# Designing a minibinder against a thiol-disulfide isomerase

The binder covers one face of a helix, rich in glutamines and aromatic residues, on a thiol-disulfide isomerase from the FCB group of bacteria.

Target sequence: MVLFFSVSLLGCKSTSDNLSWKENLDEALKTAQLENKTVLVNFTGSDWCIWCKRLNEEVFSKPEFAEYAEKNLVLVKIDFPREKEQTQETKFYNQQLAAQYKIEGYPTIVLLRKDGSQLGVTGYQEGGATSYVQHLQSFK

Starting binder, 75 residues: DDDFFFEVEDEEDRRILRRLLRQMEDYMRRNGVLNVYSFMQKLLEKYKLSPELREAVINRFYRLFLRWLERRRRR

A model of the two together, with the target as the first chain:
């Protein structure tokens, strides 16, 4: 039988690292245009938001989501930490996006078409990664 | 608060800062929060600012944005 090398240990601090989460929406939209994909914007509180952590554990870290996302999504994380440091420029960028999309709670997932128009808004959903992918596919 | 230590000393730089802040305020009055960060980036591209002045402009824009946002929340 063919031996496979477990290179997966290379990024042990981020097991979901097969997915690339951008921090800039404009760059994500350019990528989405080039690759004909939808943009998923995750407004999150990485170090305090319990439902954000559950969404990451139950959905974003799962292979079913990764497979769907690699083919269909450009991922953006807009983070509002309470203890992790951010530059004033990053705080400004993130807060103006939250104001623009009228974010009032976390997690909030905004789906954008490649032209930047809003496809839908959602949040945490029970049911795991396969169910969540179906949920995302129901927009449009 | 260390605003004095970040105060712009060069007269031309102070003139530029005041002009940029006025433009930012005018933009937000017309547009609210829509694309405000992109507008700031376009303004900063027009001027070849020192890293220090660029940081000062960004920090002042951020404080202006937060103040504007607070006023709108109360309505």
């Amino acid at each position: 039988m063919v031996l496979f090398f477990s290179v997966s240990l290379l990024g042990c601090k981020s097991t979901s690292d097969n997915l690339s989460w951008k921090e800039n929406l404009d760059e994500a939209l350019k990528t989405a245009q080039l690759e004909n994909k939808t943009v998923l914007v995750n407004f999150t509180g990485s170090d305090w938001c319990i439902w954000c952590k559950r969404l990451n554990e139950e959905v974003f870290s799962k292979p079913e989501f990764a497979e769907y996302a690699e083919k269909n999504l450009v991922l953006v994380k807009i983070d509002f930490p309470r203890e992790k440091e951010q530059t004033q420029e990053t705080k400004f960028y993130n807060q103006q996006l939250a104001a623009q999309y009228k974010i009032e709670g976390y997690p909030t997932i905004v789906l954008l078409r490649k032209d930047g128009s809003q496809l839908g808004v959602t949040g945490y959903q029970e049911g795991g990664a396969t169910s969540y992918v179906q949920h995302l596919q129901s927009f449009k | 608060d260390d605003d004095f230590f970040f105060e712009v000393e060069d007269e031309e730089d102070r003139r530029i800062l005041r002009r940029l802040l006025r433009q930012m305020e005018d933009y937000m009055r017309r547009n609210g929060v829509l694309n405000v960060y992109s507008f700031m980036q376009k303004l900063l591209e027009k001027y070849k600012l020192s890293p220090e002045l660029r940081e000062a402009v960004i920090n002042r824009f951020y404080r202006l944005f937060l103040r504007w946002l607070e006023r709108r929340r109360r309505r």

The site runs from target Q88 to Q100 and meets binder helices 2 and 3 and the loop before helix 2. All structures and changes in binding described here are computed, not measured. Each step mutates the working design, the best so far, and is compared with it. Residues are the binder's unless marked as the target's.

## Helix 3 aromatics and the edges of the site

Q: Step 1. Y62, in helix 3, lies against target Q88, K91, F92 and Q95, hydrogen-bonding to the last. Does Y62E improve recognition?

A: No, predicted recognition worsens sharply, and no reliable complex emerges. Glutamate is probably too short to cover this patch, and it cannot donate a hydrogen bond.

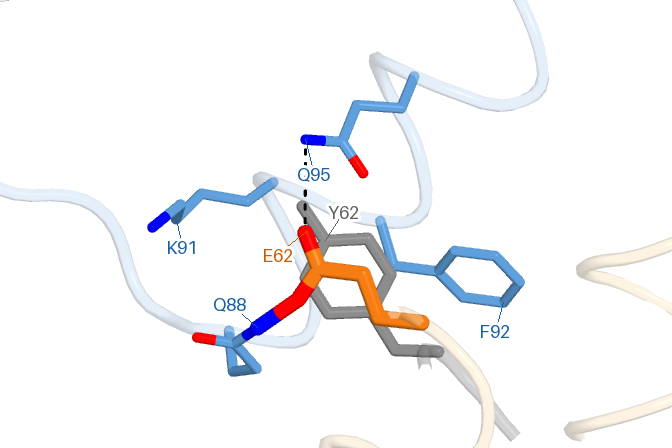
Y62E, with the old side chain gray, the new one orange, and target Q88, K91, F92 and Q95 blue. Each close-up shows one of several predicted models, with close polar atoms joined by dashes; some don't hold up in repeat predictions, and the text doesn't count them.

Q: Step 2. F65, in helix 3, rests on target F92, Q95 and Q96. Is the F65W variant a poorer binder?

A: No, it is predicted to be about equivalent. Tryptophan keeps the same partners, while L34 replaces V33 against target A99. The larger ring seems to fit without adding anything.

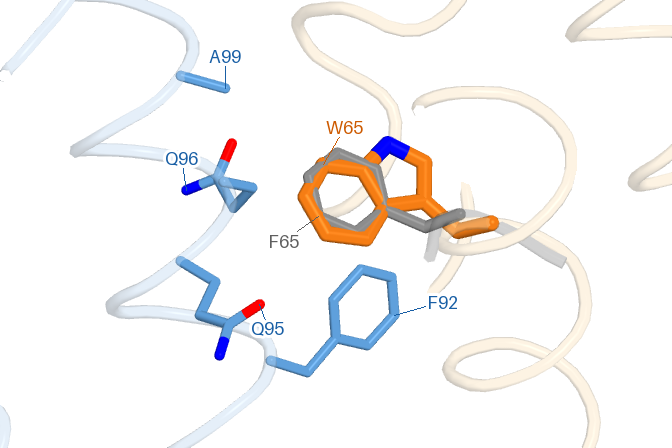
F65W with target F92, Q95, Q96 and A99.

Q: Step 3. S38, in helix 2, grazes target D26. Is S38E enhancing, neutral or detrimental for affinity?

A: Detrimental, in the prediction. The glutamate finds no lasting partner, and the target's aspartate may repel it.

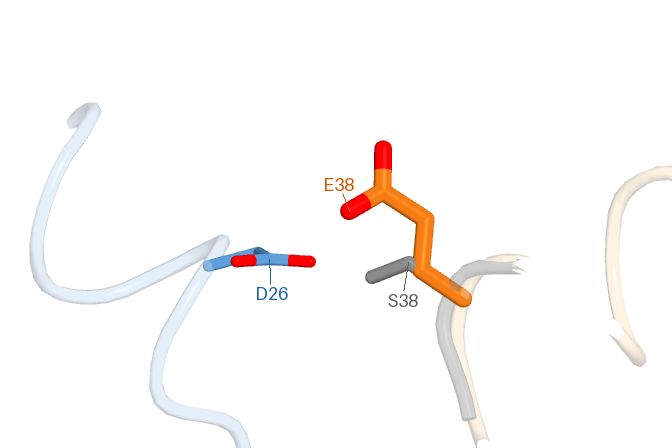
S38E near target D26.

Q: Step 4. R54, in helix 3, forms a salt bridge with target E89. Is R54K a neutral change?

A: Yes, it is computed to be about neutral. Lysine keeps the charge but loses the bridge, suggesting that this pairing contributes little.

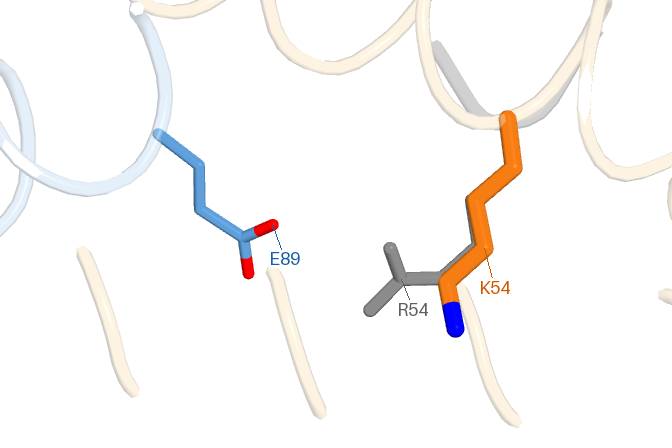
R54K near target E89.

## Around target Q88, E89 and F92

Q: Step 5. In helix 3, N59 contacts target Q88 and F61 contacts target F92. Does N59H+F61Y gain or lose affinity?

A: It loses predicted affinity. Y61 still meets target F92, but H59 only brushes target Q88, and Y62 loses it. Looser packing there may be the cost, though neither mutation is tested alone.

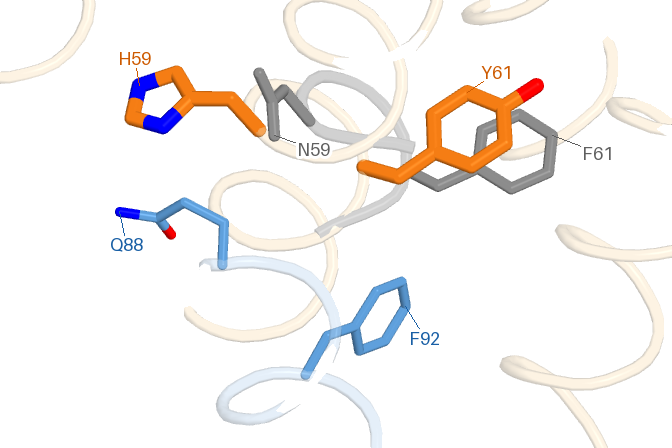
N59H+F61Y with target Q88 and F92.

Q: Step 6. V36, in helix 2, touches target Q96, and F61 touches target F92. Does V36P+F61W improve recognition?

A: No, modelled recognition is far worse, with no dependable placement. Proline may distort the backbone, tryptophan may crowd the interface, or both.

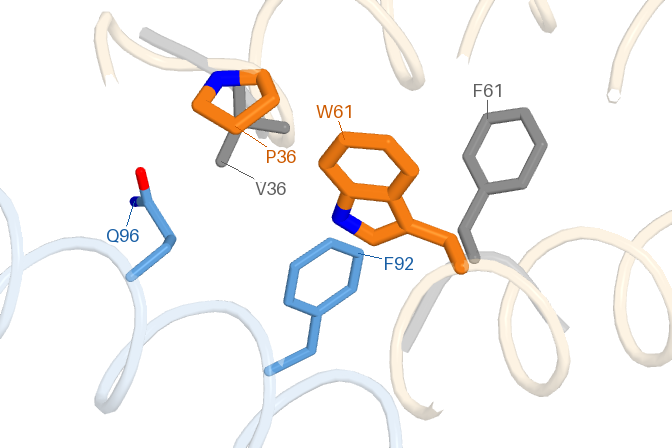
V36P+F61W laid onto the earlier design's pose, with target F92 and Q96.

Q: Step 7. Y37, in helix 2, hydrogen-bonds to target E89 and spans target E89, F92, Y93 and Q96. Is the Y37P variant a poorer binder?

A: Yes, it is predicted to be much poorer, and its position is uncertain. Proline supplies neither the broad ring nor the hydroxyl, which probably anchor this helix.

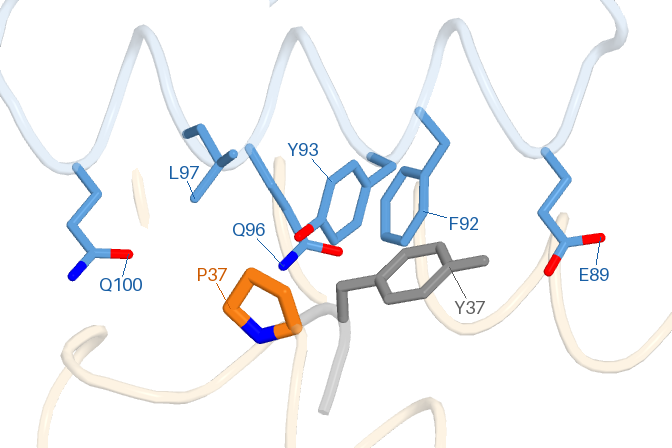
Y37P with target E89, F92, Y93, Q96, L97 and Q100.

Q: Step 8. I58, in helix 3, leans on target E89, while Y62 covers target Q88, K91, F92 and Q95. Is I58T+Y62L enhancing, neutral or detrimental?

A: Strongly detrimental, by prediction, with no convincing complex. Both side chains shrink and leucine offers no hydrogen bond, but their separate effects are unknown.

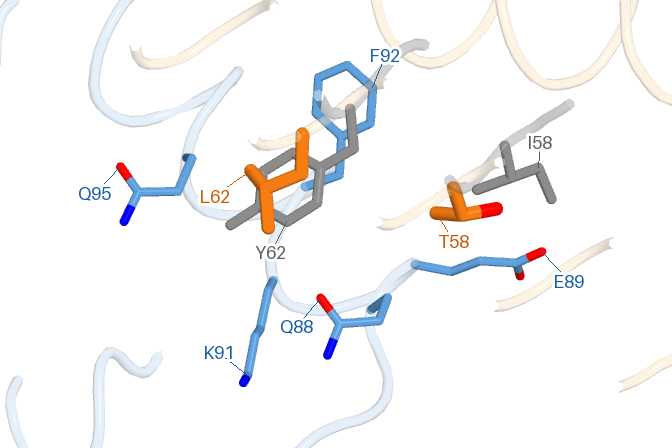
I58T+Y62L with target Q88, E89, K91, F92 and Q95.

Q: Step 9. Y62 has those same partners, including its hydrogen bond to target Q95. Is Y62R a neutral change?

A: No, it is predicted to be beneficial and becomes the working design. R62 hydrogen-bonds to target Q88 and lies along target K91, F92 and Q95. I58 gains target Q88 and L66 gains target Q95, while V33 loses target A99 and F61 loses target F92. Like tyrosine, and unlike glutamate or leucine, arginine combines long reach with hydrogen-bond donation. That apparently outweighs the like charge of nearby target K91.

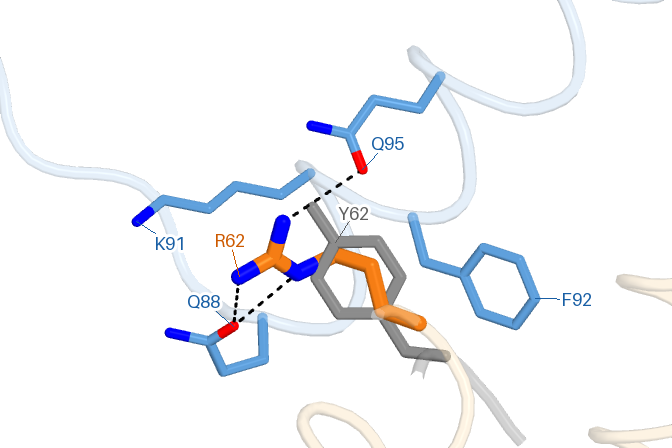
Y62R with target Q88, K91, F92 and Q95.

## Helix 2 and its neighbors on helix 3

Q: Step 10. Q41, in helix 2, skims target E89, and N59 contacts target Q88. Does Q41L+N59D gain or lose affinity?

A: Neither; predicted affinity is about unchanged. Both new residues keep similar contacts, so neither amide appears essential. The working design still carries only Y62R.

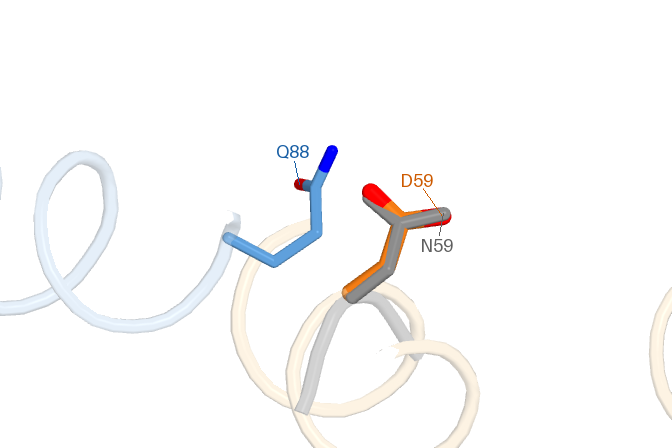
N59D with target Q88.

Q: Step 11. V36 now contacts target F92, and F65 contacts target F92, Q95 and Q96. Does V36A+F65Y improve recognition?

A: No, computed recognition is essentially unaffected. A36 only just reaches target F92, while Y65 keeps target F92 and Q96 but loses Q95. As in step 2, another aromatic ring seems acceptable at 65.

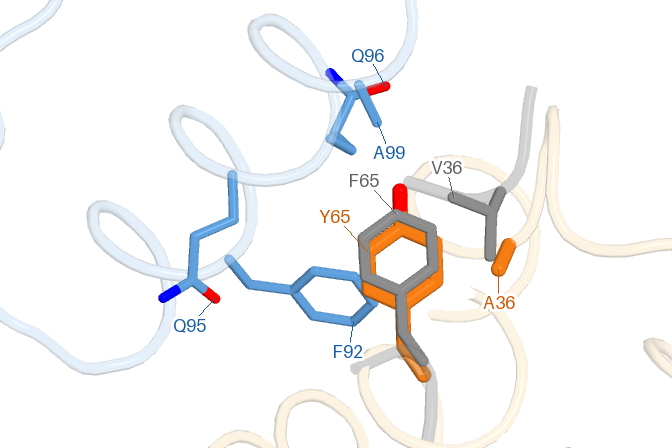
V36A+F65Y with target F92, Q95, Q96 and A99.

Q: Step 12. M40, in helix 2, presses against target F92. Is the M40A variant a poorer binder?

A: Yes, it is predicted to be poorer. The binder sits differently, with A40 against target W51. Methionine's long nonpolar chain probably helps hold the original arrangement.

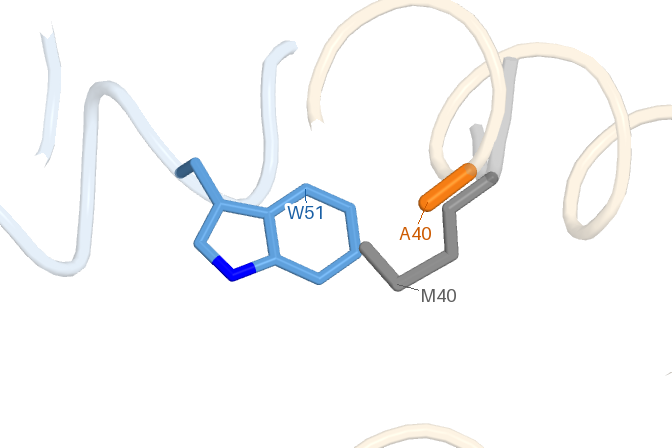
M40A near target W51, with the old binder laid onto the new pose.

Q: Step 13. V36 contacts target F92, and N59 contacts target Q88. Is V36A+N59Q enhancing, neutral or detrimental?

A: Enhancing, in the prediction, and both mutations join Y62R in the working design. A36 meets target F92 only lightly and Q59 keeps target Q88. F6 gains target Q88, L34 gains target A99, and M24 loses target F92. The binder may settle more favorably, but neither mutation can be credited alone.

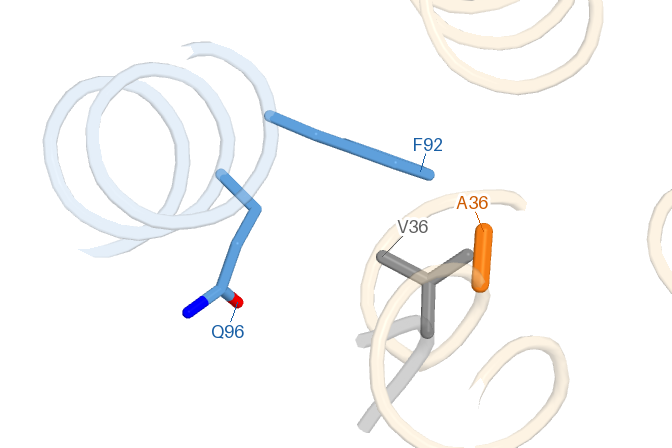
V36A with target F92 and Q96.

Q: Step 14. Q41 sits at the fringe of target E89. Is Q41E a neutral change?

A: No, it is predicted to be severely detrimental, leaving no trustworthy placement. Uncharged leucine is tolerated here in step 10, so repulsion from the target's glutamate is the likely cause.

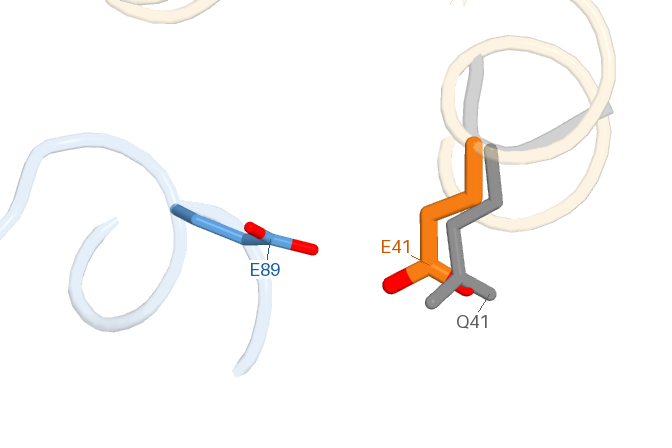
Q41E laid onto the earlier design's pose, near target E89.

Q: Step 15. Y37 hydrogen-bonds to target E89 and also covers target F92, Y93 and Q96, while Q59 contacts target Q88. Does Y37V+Q59S gain or lose affinity?

A: It loses a great deal of predicted affinity, and no reliable complex forms. Step 7 makes the missing tyrosine the main suspect, though serine may contribute.

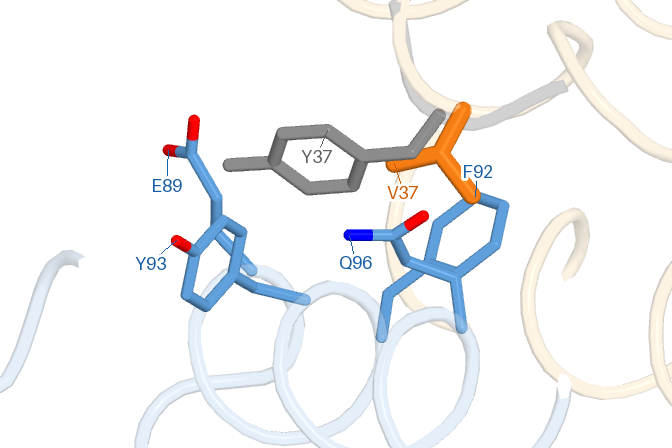
Y37V laid onto the earlier design's pose, with target E89, F92, Y93 and Q96.

Q: Step 16. In the current model, F61 again contacts target F92. Does F61L improve recognition?

A: Yes, predicted recognition improves, and F61L is kept. L61 has only slight contact with target F92, but A36 now nestles against that ring. L34 gains contact with target Q100 and a backbone hydrogen bond to target Q96. Less bulk may let helix 2 and its loop seat better, consistent with the poorer paired variants carrying tyrosine or tryptophan here.

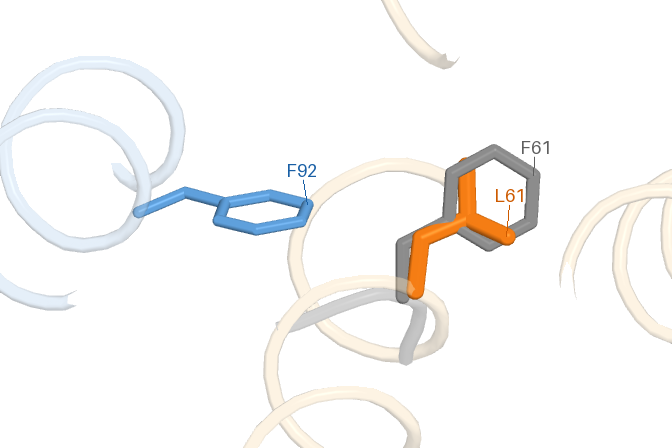
F61L with target F92.

## What this target wants from a binder

The best design carries V36A+N59Q+F61L+Y62R. It is predicted to bind far better than the starting design, with a confidently modelled interface.

Final sequence: DDDFFFEVEDEEDRRILRRLLRQMEDYMRRNGVLNAYSFMQKLLEKYKLSPELREAVIQRLRRLFLRWLERRRRR

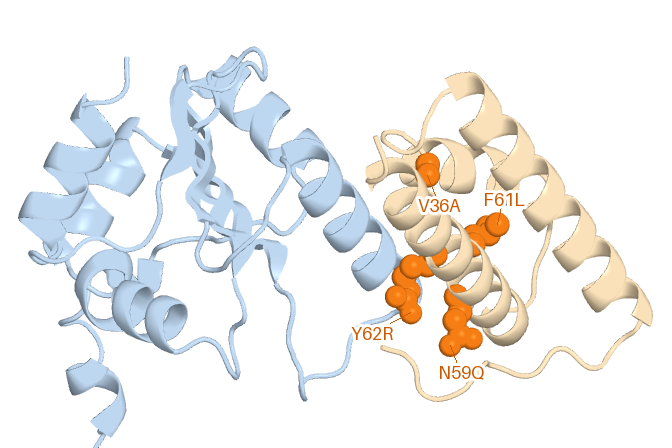
The final complex, with the target pale blue, the binder pale orange, and side chains that differ from the start as orange spheres.

The predictions favor a binder that surrounds target F92 and hydrogen-bonds to the polar residues beside it. Y37, M40 and R62 appear to carry the interface. Position 37 favors tyrosine, which covers the target's rings and bonds to target E89. Position 40 favors a long nonpolar chain. Position 62 favors a long hydrogen-bond donor, and in the final model arginine bonds to both target Q88 and Q95.

Around this core, the predictions favor leucine over phenylalanine at 61, and alanine at 36 together with glutamine at 59. Position 65 accepts each aromatic tried, and the salt bridge from 54 appears dispensable.

They disfavor glutamate at 38 and 41, near the target's acidic D26 and E89, and also at 62. Shrinking 37, 40 or 62 fares poorly too, as do both variants with proline in helix 2.